Side-chain swaps in a minibinder against a Holdemanella DUF234 protein

The target is a DUF234 domain-containing protein from Holdemanella, possibly just one domain of it: CSSLLKSLIELNIVEKIYPVTEKESSRKTIYEIKDTMFLFWYKFVRPNYSNIQMGLGHIMYGQYVKPKISDYMGYVFEKMCTEYIYQEQVFLTLPFVPEKIGKWWGNDPTRKEEAEIDIVAINSDSCLLCECKWRNKELDSRVLTVLNSRKDIFKYKNKSLMAFSKSGFTEDAIEYAKNNDIRLVSFEMM

The starting binder is: DFAELLFDEAPQSDDFFRIEDLIAELDDDDDDDDRDDLVRRIRRILRKQNERQREIIYEYVND

The predicted pose of the binder on its target:
């Protein structure tokens, strides 16, 4: 109901979001669960609570949680990367002072497809495009090539790139990043 | 495994089971002062839970 949704927004459990480059009146506005621990509880714990109370928690974890945890952590990692960017010592190293930071999704007219960018930071003349990967394998140069190609969606004067990876980066990714001025952050560095 | 630790801790938290009840109480309460107190309490519980989640992730992900 509308009342419950308003309460969840007031509590910072749910957030009304739209692409960072757009305004609140955008047709692309959606609601998402912002609170990652509430999401964890609702997705994994609450549906299995009776079995957990009966002492079957390790079975529930192995069968219903473990296979899905990587997808959940993909979402959480995007939030953690945003938090990292807001840390003072990191924020001061950014190539510009962001006015807005958030997710972006929309049309890529050059490639005639829809695209999503995990984190986009912007001000009046600059943007920073970020990709976040939570996987047990290193992030490779193909991921960085796709990220770099997304620069042409935007018209900002200055465009910068950053990539975050749980498990680090391949040698090819590191070389590509040096040649294309992409800032690399492994989870270990965070 | 950090995810298993997080899964095991969640059911043991008294705050965790109260969240739904507290949210339902929020919708029923018409007193502005009582409502504001309840909002602050729920937000504090959520913040504590999220801070714990971050601690577990940062400490145990590669263990």
């Amino acid at each position: 109901c509308s009342s419950l949704l308003k309460s969840l927004i007031e509590l910072n459990i749910v957030e009304k979001i739209y692409p960072v480059t757009e305004k609140e009146s955008s047709r692309k506005t959606i609601y998402e669960i912002k609170d990652t621990m509430f999401l964890f509880w609702y997705k994994f714990v609450r549906p299995n609570y009776s079995n957990i109370q009966m002492g079957l928690g390790h079975i529930m974890y192995g069968q219903y949680v473990k296979p899905k945890i990587s997808d959940y952590m993909g979402y959480v990692f995007e939030k953690m990367c945003t938090e990292y960017i807001y840390q003072e010592q990191v924020f001061l190293t950014l190539p510009f002072v962001p006015e807005k930071i958030g997710k972006w999704w929309g049309n890529d007219p050059t490639r005639k497809e829809e695209a999503e960018i995990d984190i986009v930071a912007i001000n009046s003349d600059s943007c920073l495009l970020c990709e976040c990967k939570w996987r047990n394998k290193e992030l490779d140069s193909r991921v960085l090539t796709v990220l770099n190609s997304r620069k042409d969606i935007f018209k900002y004067k200055n465009k910068s790139l950053m990539a975050f990876s749980k498990s680090g980066f391949t040698e090819d990714a590191i070389e590509y990043a040096k040649n294309n001025d992409i800032r690399l952050v492994s989870f270990e560095m965070m | 495994d950090f995810a298993e630790l997080l899964f095991d801790e969640a059911p043991q938290s008294d705050d965790f089971f109260r969240i739904e009840d507290l949210i339902a109480e929020l919708d029923d309460d018409d007193d502005d002062d009582d409502r504001d107190d309840l909002v602050r309490r729920i937000r504090r519980i959520l913040r504590k839970q999220n801070e714990r989640q971050r601690e577990i992730i940062y400490e145990y992900v590669n263990d």

All structures and binding outcomes here are computed predictions, not measurements.

The first design is I19->A + V61->F. Binder I19, in helix 2, rests on target F38, and binder V61, in helix 3, on target W134 and F187. Predicted affinity falls far below that of the starting binder, which remains the baseline. Alanine makes no lasting contact, while the phenylalanine keeps valine's partners and adds target K166. Lost packing or a crowded ring could be responsible.

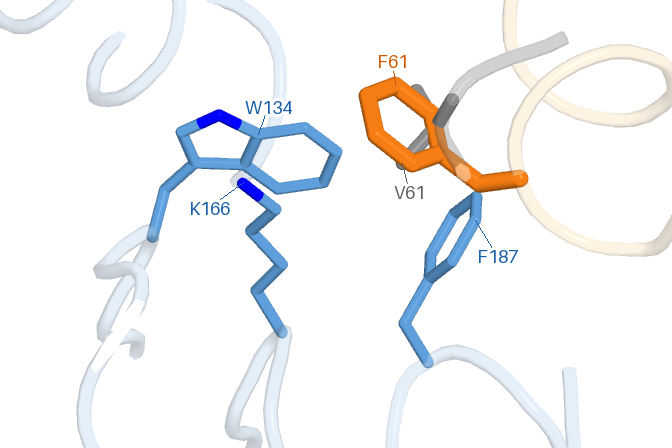
V61->F beside target W134, K166 and F187, with the old side chain gray, the new one orange and target residues blue. Each close-up shows one of several predicted models, with close polar atoms joined by dashes; the text goes by what most predictions agree on, which may be fewer bonds.

Next comes F7->M + Y58->H. Binder F7, in helix 1, fills a largely hydrophobic pocket of target F40, F44, V45, I52, G57, M60, Y61 and V65. In helix 3, Y58 lies on target M80, F187 and M190. The pair is predicted to destabilize the complex. Methionine misses F44, V45 and G57, and histidine misses M190, suggesting that these smaller side chains cover too little nonpolar surface.

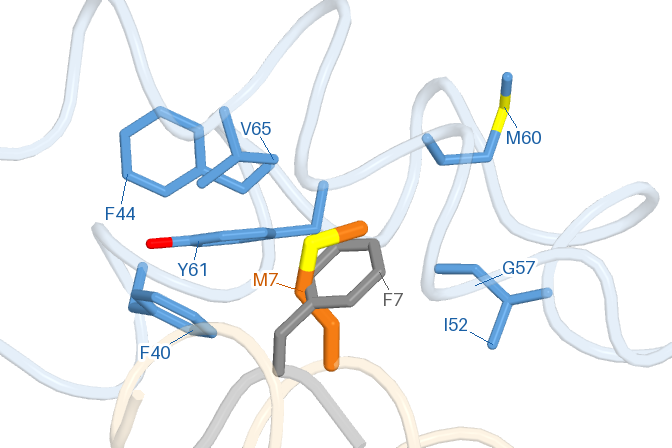
F7->M among target F40, F44, I52, Y61 and V65.

L46->Y + R54->K alters helix 3. L46 touches target I13, while R54 hydrogen-bonds to target T36, leans on M80 and forms a salt bridge with E83. The design scores far below the baseline. Tyrosine keeps I13 and bonds to the backbone of target L11, but lysine retains only the salt bridge. Positive charge alone may not replace arginine's reach.

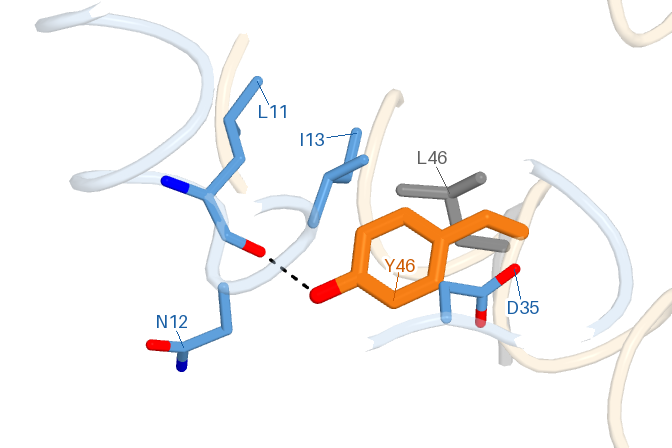
L46->Y near target L11, N12, I13 and D35.

In F16->I + R54->Q, the helix 2 ring that sits on target W41 is replaced, along with the arginine linking target T36, M80 and E83. The change is computed to be highly unfavorable. Isoleucine still meets W41, and glutamine holds only a hydrogen bond to E83. Losing T36 and M80 again is a plausible cause, though the isoleucine may contribute.

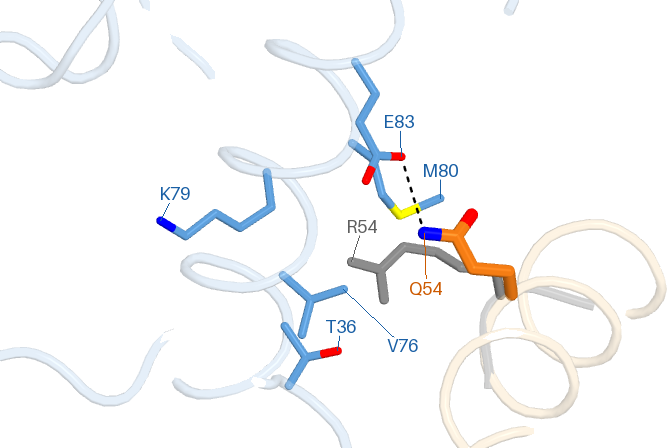
R54->Q with target T36, M80 and E83.

F17->V + I57->Y changes a helix 2 contact with target Y49 and a helix 3 contact with target M73, M80 and F187. Predicted affinity drops sharply. Yet valine touches both W41 and Y49 of the target, and tyrosine gains V76, W134 and a bond to the M73 backbone. These contacts leave the drop unexplained.

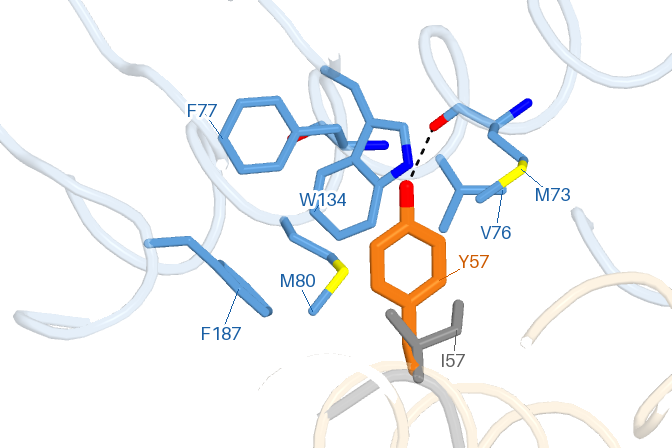
I57->Y among target M73, V76, M80, W134 and F187.

Now consider A3->S + R35->Y. Binder A3, in helix 1, tucks against target Y61 and I69, and R35, in helix 3, pairs with target E10. This design scores far below the baseline, and the model cannot place it reliably on the target. Serine brings a hydroxyl to a nonpolar spot and tyrosine cannot form the salt bridge, so either could be costly.

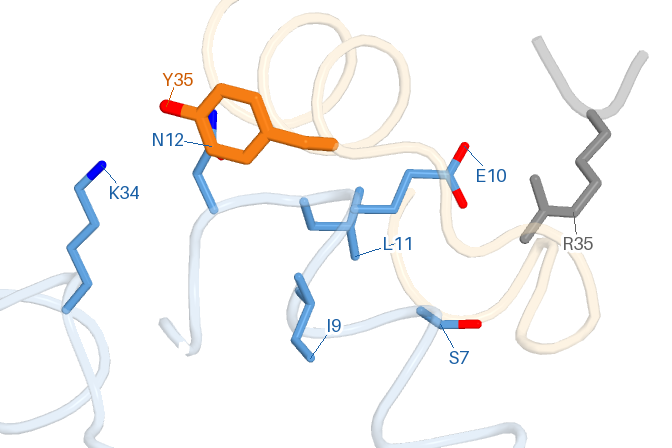
R35->Y laid onto the baseline's pose, near target S7, E10 and L11.

F2->W + L26->Y enlarges two side chains. F2, in helix 1, contacts target M73 and W134, while L26, in helix 2, contacts target L11. The swaps are predicted to stabilize the complex, and this design becomes the baseline. Tryptophan lies on target I69 and M73. Tyrosine spreads over target S7, E10 and L11 and hydrogen-bonds to E10. A ring with a polar tip seems suited to that mixed surface, although the gain belongs to the pair.

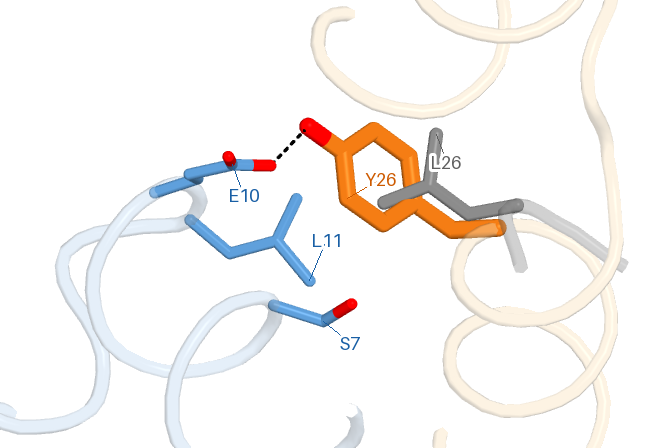
L26->Y against target S7, E10 and L11.

With W2 and Y26 in place, the next design is F7->W + I19->T. F7 occupies its hydrophobic pocket, and I19 now only grazes target F38. Predicted affinity falls steeply. Tryptophan keeps the pocket contacts and bonds to the backbone of target G57, while threonine touches target L4. Nearby, binder L6 loses target M37 and binder P11 loses target V45, so the larger ring may displace helix 1.

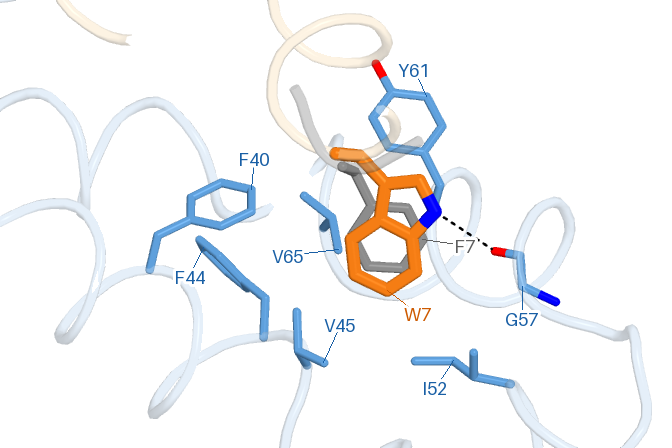
F7->W among target F40, F44, V45, I52, G57, Y61 and V65.

A3->L + I42->E replaces the alanine against target Y61 and I69 and a helix 3 isoleucine on target L11. The combination is computed to be strongly unfavorable. Leucine adds target M73, but glutamate hardly reaches L11, and binder W2 loses target I69. Leucine may crowd its neighbor, and a carboxylate is a poor partner for a hydrophobic side chain.

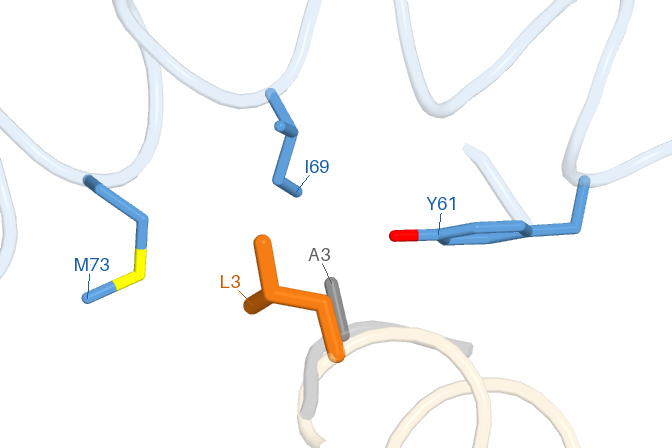
A3->L beside target Y61, I69 and M73.

In E4->R + F16->D, the original helix 1 glutamate hydrogen-bonds to target H58 and rests on Y61, while F16 covers target M37 and W41. The design scores below the baseline. Arginine preserves and extends glutamate's contacts, whereas aspartate has no stable partner. The uncovered hydrophobic patch is the likelier cause.

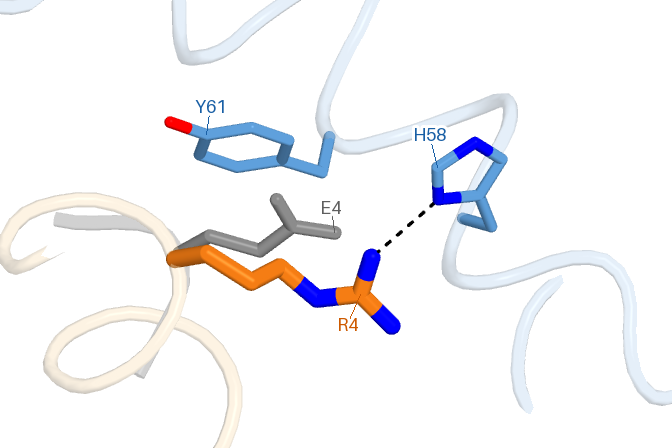
E4->R next to target H58 and Y61.

D27->V + N50->T changes two polar residues. D27, in helix 2, hydrogen-bonds to target S3 and S7. N50, in helix 3, bonds to target D35, T36 and the M37 backbone. Predicted affinity is essentially unchanged, and the baseline stays. Both replacements merely brush the target. The lost bonds may be worth little more than those the same groups make with water.

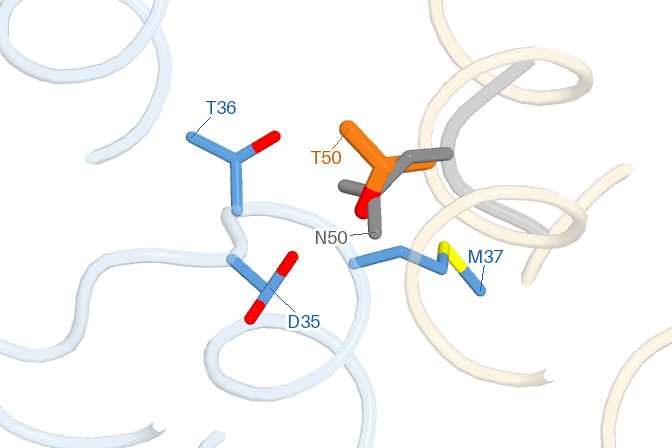
N50->T near target D35, T36 and M37.

I23->V + Y26->F trims helix 2. I23 nestles among target L8, L11, I13 and F38, and Y26 lies on target S7, E10 and L11, bonding to E10. The pair is predicted to destabilize the complex severely, and no dependable binding arrangement emerges. Only a methyl and a hydroxyl are removed, so close packing at 23, the hydrogen bond at 26, or both may matter.

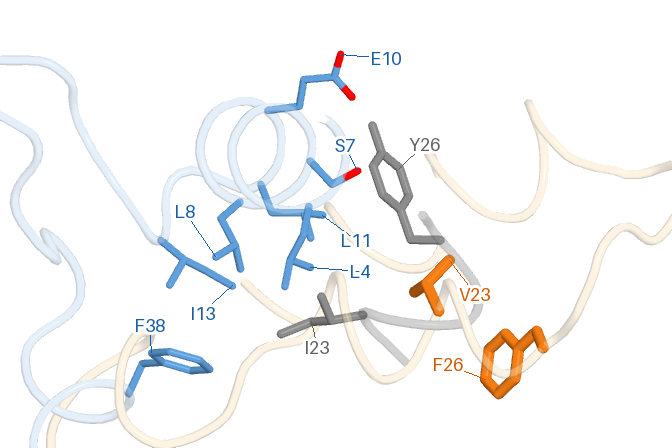
I23->V + Y26->F laid onto the baseline's pose, near target S7, L8, E10, L11, I13 and F38.

F16->Y + R54->K returns to the ring on target M37 and W41 and the arginine on target T36, M80 and E83. Predicted affinity falls a long way. Tyrosine keeps W41 but trades M37 for target Y49, and lysine again makes only the salt bridge. Both lysine designs fare badly, which casts suspicion on that swap without isolating it.

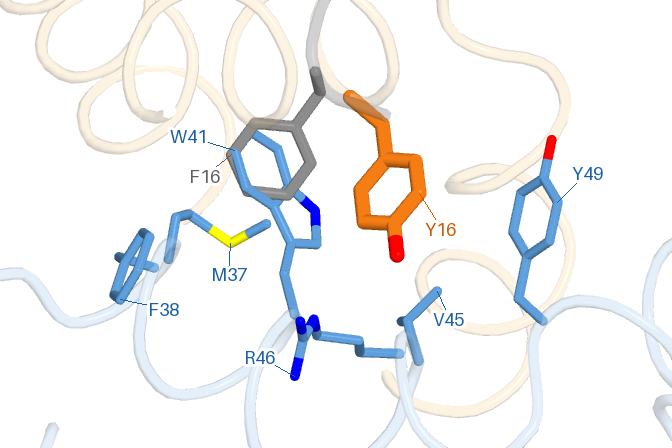
F16->Y among target M37, W41 and Y49.

V39->K + Q53->M acts on helix 3. V39 touches target L11, while Q53 hydrogen-bonds to target T36 and Y72 and contacts M37. The result is computed to be favorable and becomes the new baseline. Lysine keeps L11 and adds a bond to the backbone of target E10. Methionine fits against target T36, M37, F40 and Y72, and binder W2 shifts from target I69 to Y72. The largely nonpolar site around 53 may prefer packing to hydrogen bonds, though lysine could equally supply the gain.

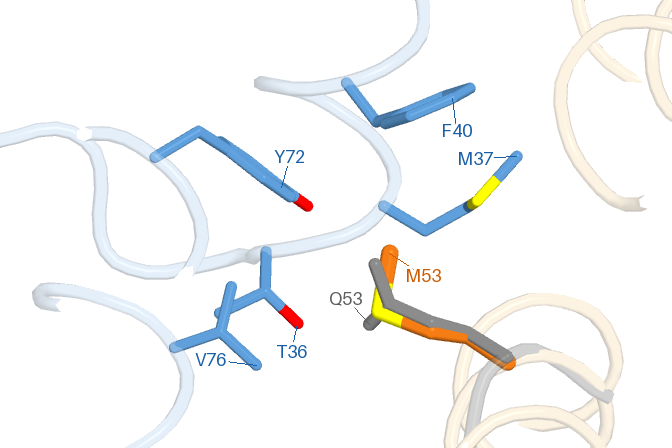
Q53->M among target T36, M37, F40 and Y72.

On this background, which carries K39 and M53 as well, comes F16->M + R54->Y. F16 now covers target M37, F38 and W41, and R54 keeps its usual partners. The design scores about level with the baseline, which is retained. Methionine holds M37 and W41. Tyrosine gives up the salt bridge but bonds to target T36 and packs against V76 and M80. Since lysine and glutamine kept E83 and lost T36 and M80, those two partners appear more important than the charge.

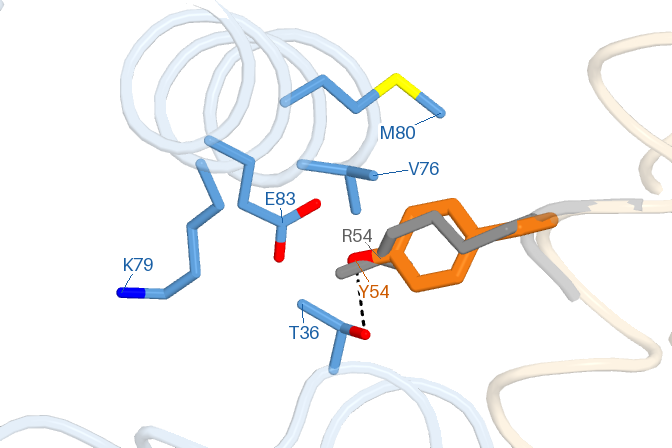
R54->Y with target T36, V76, M80 and E83.

F7->V + R35->I replaces the pocket ring of helix 1 and the arginine paired with target E10. A large fall in predicted affinity follows. Valine reaches only target F40, I52 and V65, and isoleucine finds no lasting contact. An underfilled pocket and a missing salt bridge probably both count.

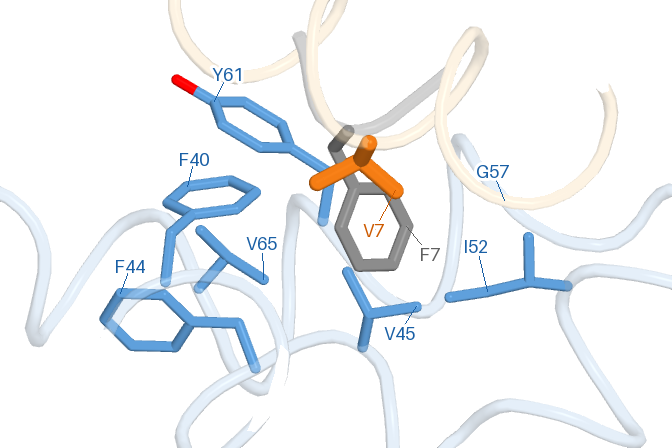
F7->V among target F40, F44, V45, I52, G57, Y61 and V65.

In P11->D + F16->R, the helix 1 proline starts out against target V45, Y49 and I52, and F16 against target M37, F38 and W41. The swaps are predicted to destabilize the complex. Aspartate keeps only I52 and arginine only W41. Charged groups seem ill suited to these hydrophobic surfaces.

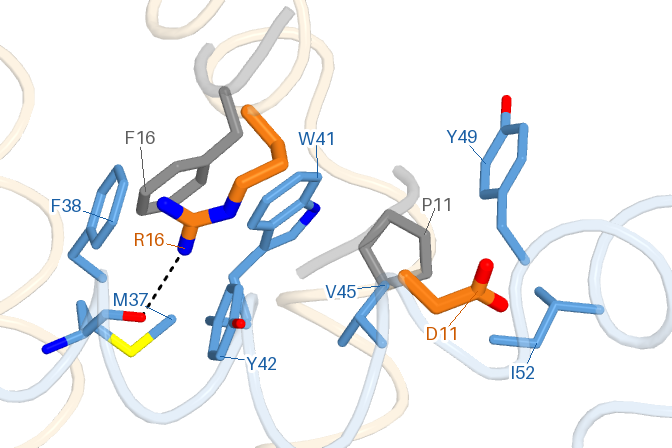
P11->D + F16->R near target M37, F38, W41, V45, Y49 and I52.

E4->I + A10->Y changes helix 1, where E4 contacts target H58 and Y61 and A10 sits on target W41. The design scores far below the baseline. Isoleucine touches both of glutamate's partners but cannot hydrogen-bond to H58, and tyrosine settles on no target residue. Binder P11 also loses target Y49, hinting that the ring is too large for alanine's place.

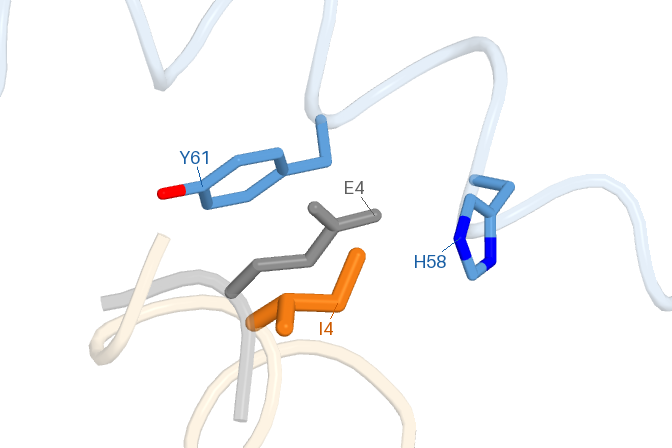
E4->I beside target H58 and Y61.

The best design overall carries F2->W + L26->Y + V39->K + Q53->M. It scores far above the starting binder, and its interface is modelled with confidence. Its sequence is: DWAELLFDEAPQSDDFFRIEDLIAEYDDDDDDDDRDDLKRRIRRILRKQNERMREIIYEYVND

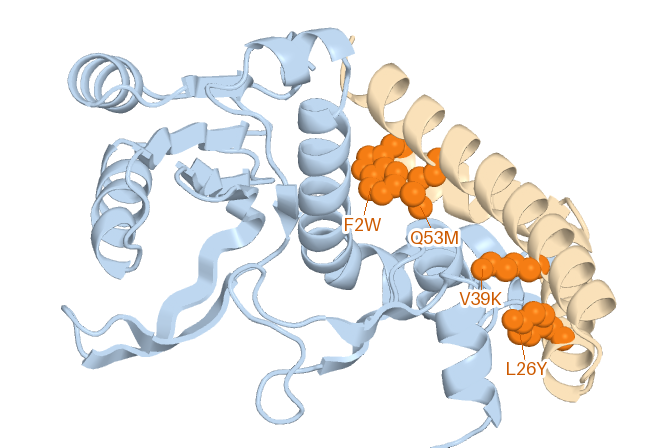
The final complex, with the target pale blue, the binder pale orange and the changed side chains as orange spheres.

The predictions favor a binder that covers this target's hydrophobic patches with closely fitted side chains, although paired swaps make each position's role an inference. In helix 1, they favor phenylalanine at 7 for the pocket around target F40, I52, Y61 and V65, alanine at 3 and 10, proline at 11 and tryptophan at 2. In helix 2, they favor phenylalanine or methionine at 16 over target M37 and W41, isoleucine at 23, and tyrosine at 26 reaching target E10. In helix 3, they favor arginine at 35 and lysine at 39 near target E10, methionine at 53, and arginine or tyrosine at 54 to engage both T36 and M80 of the target.

The hydrogen bonds from binder positions 27 and 50 look dispensable. The changes to avoid, on these predictions, are resizing F7, placing charge at 11, 16 or 42, shortening R54 to lysine or glutamine, and adding bulk at 3, 10, 46, 57 or 61, where extra size comes with no predicted benefit in the combinations tried.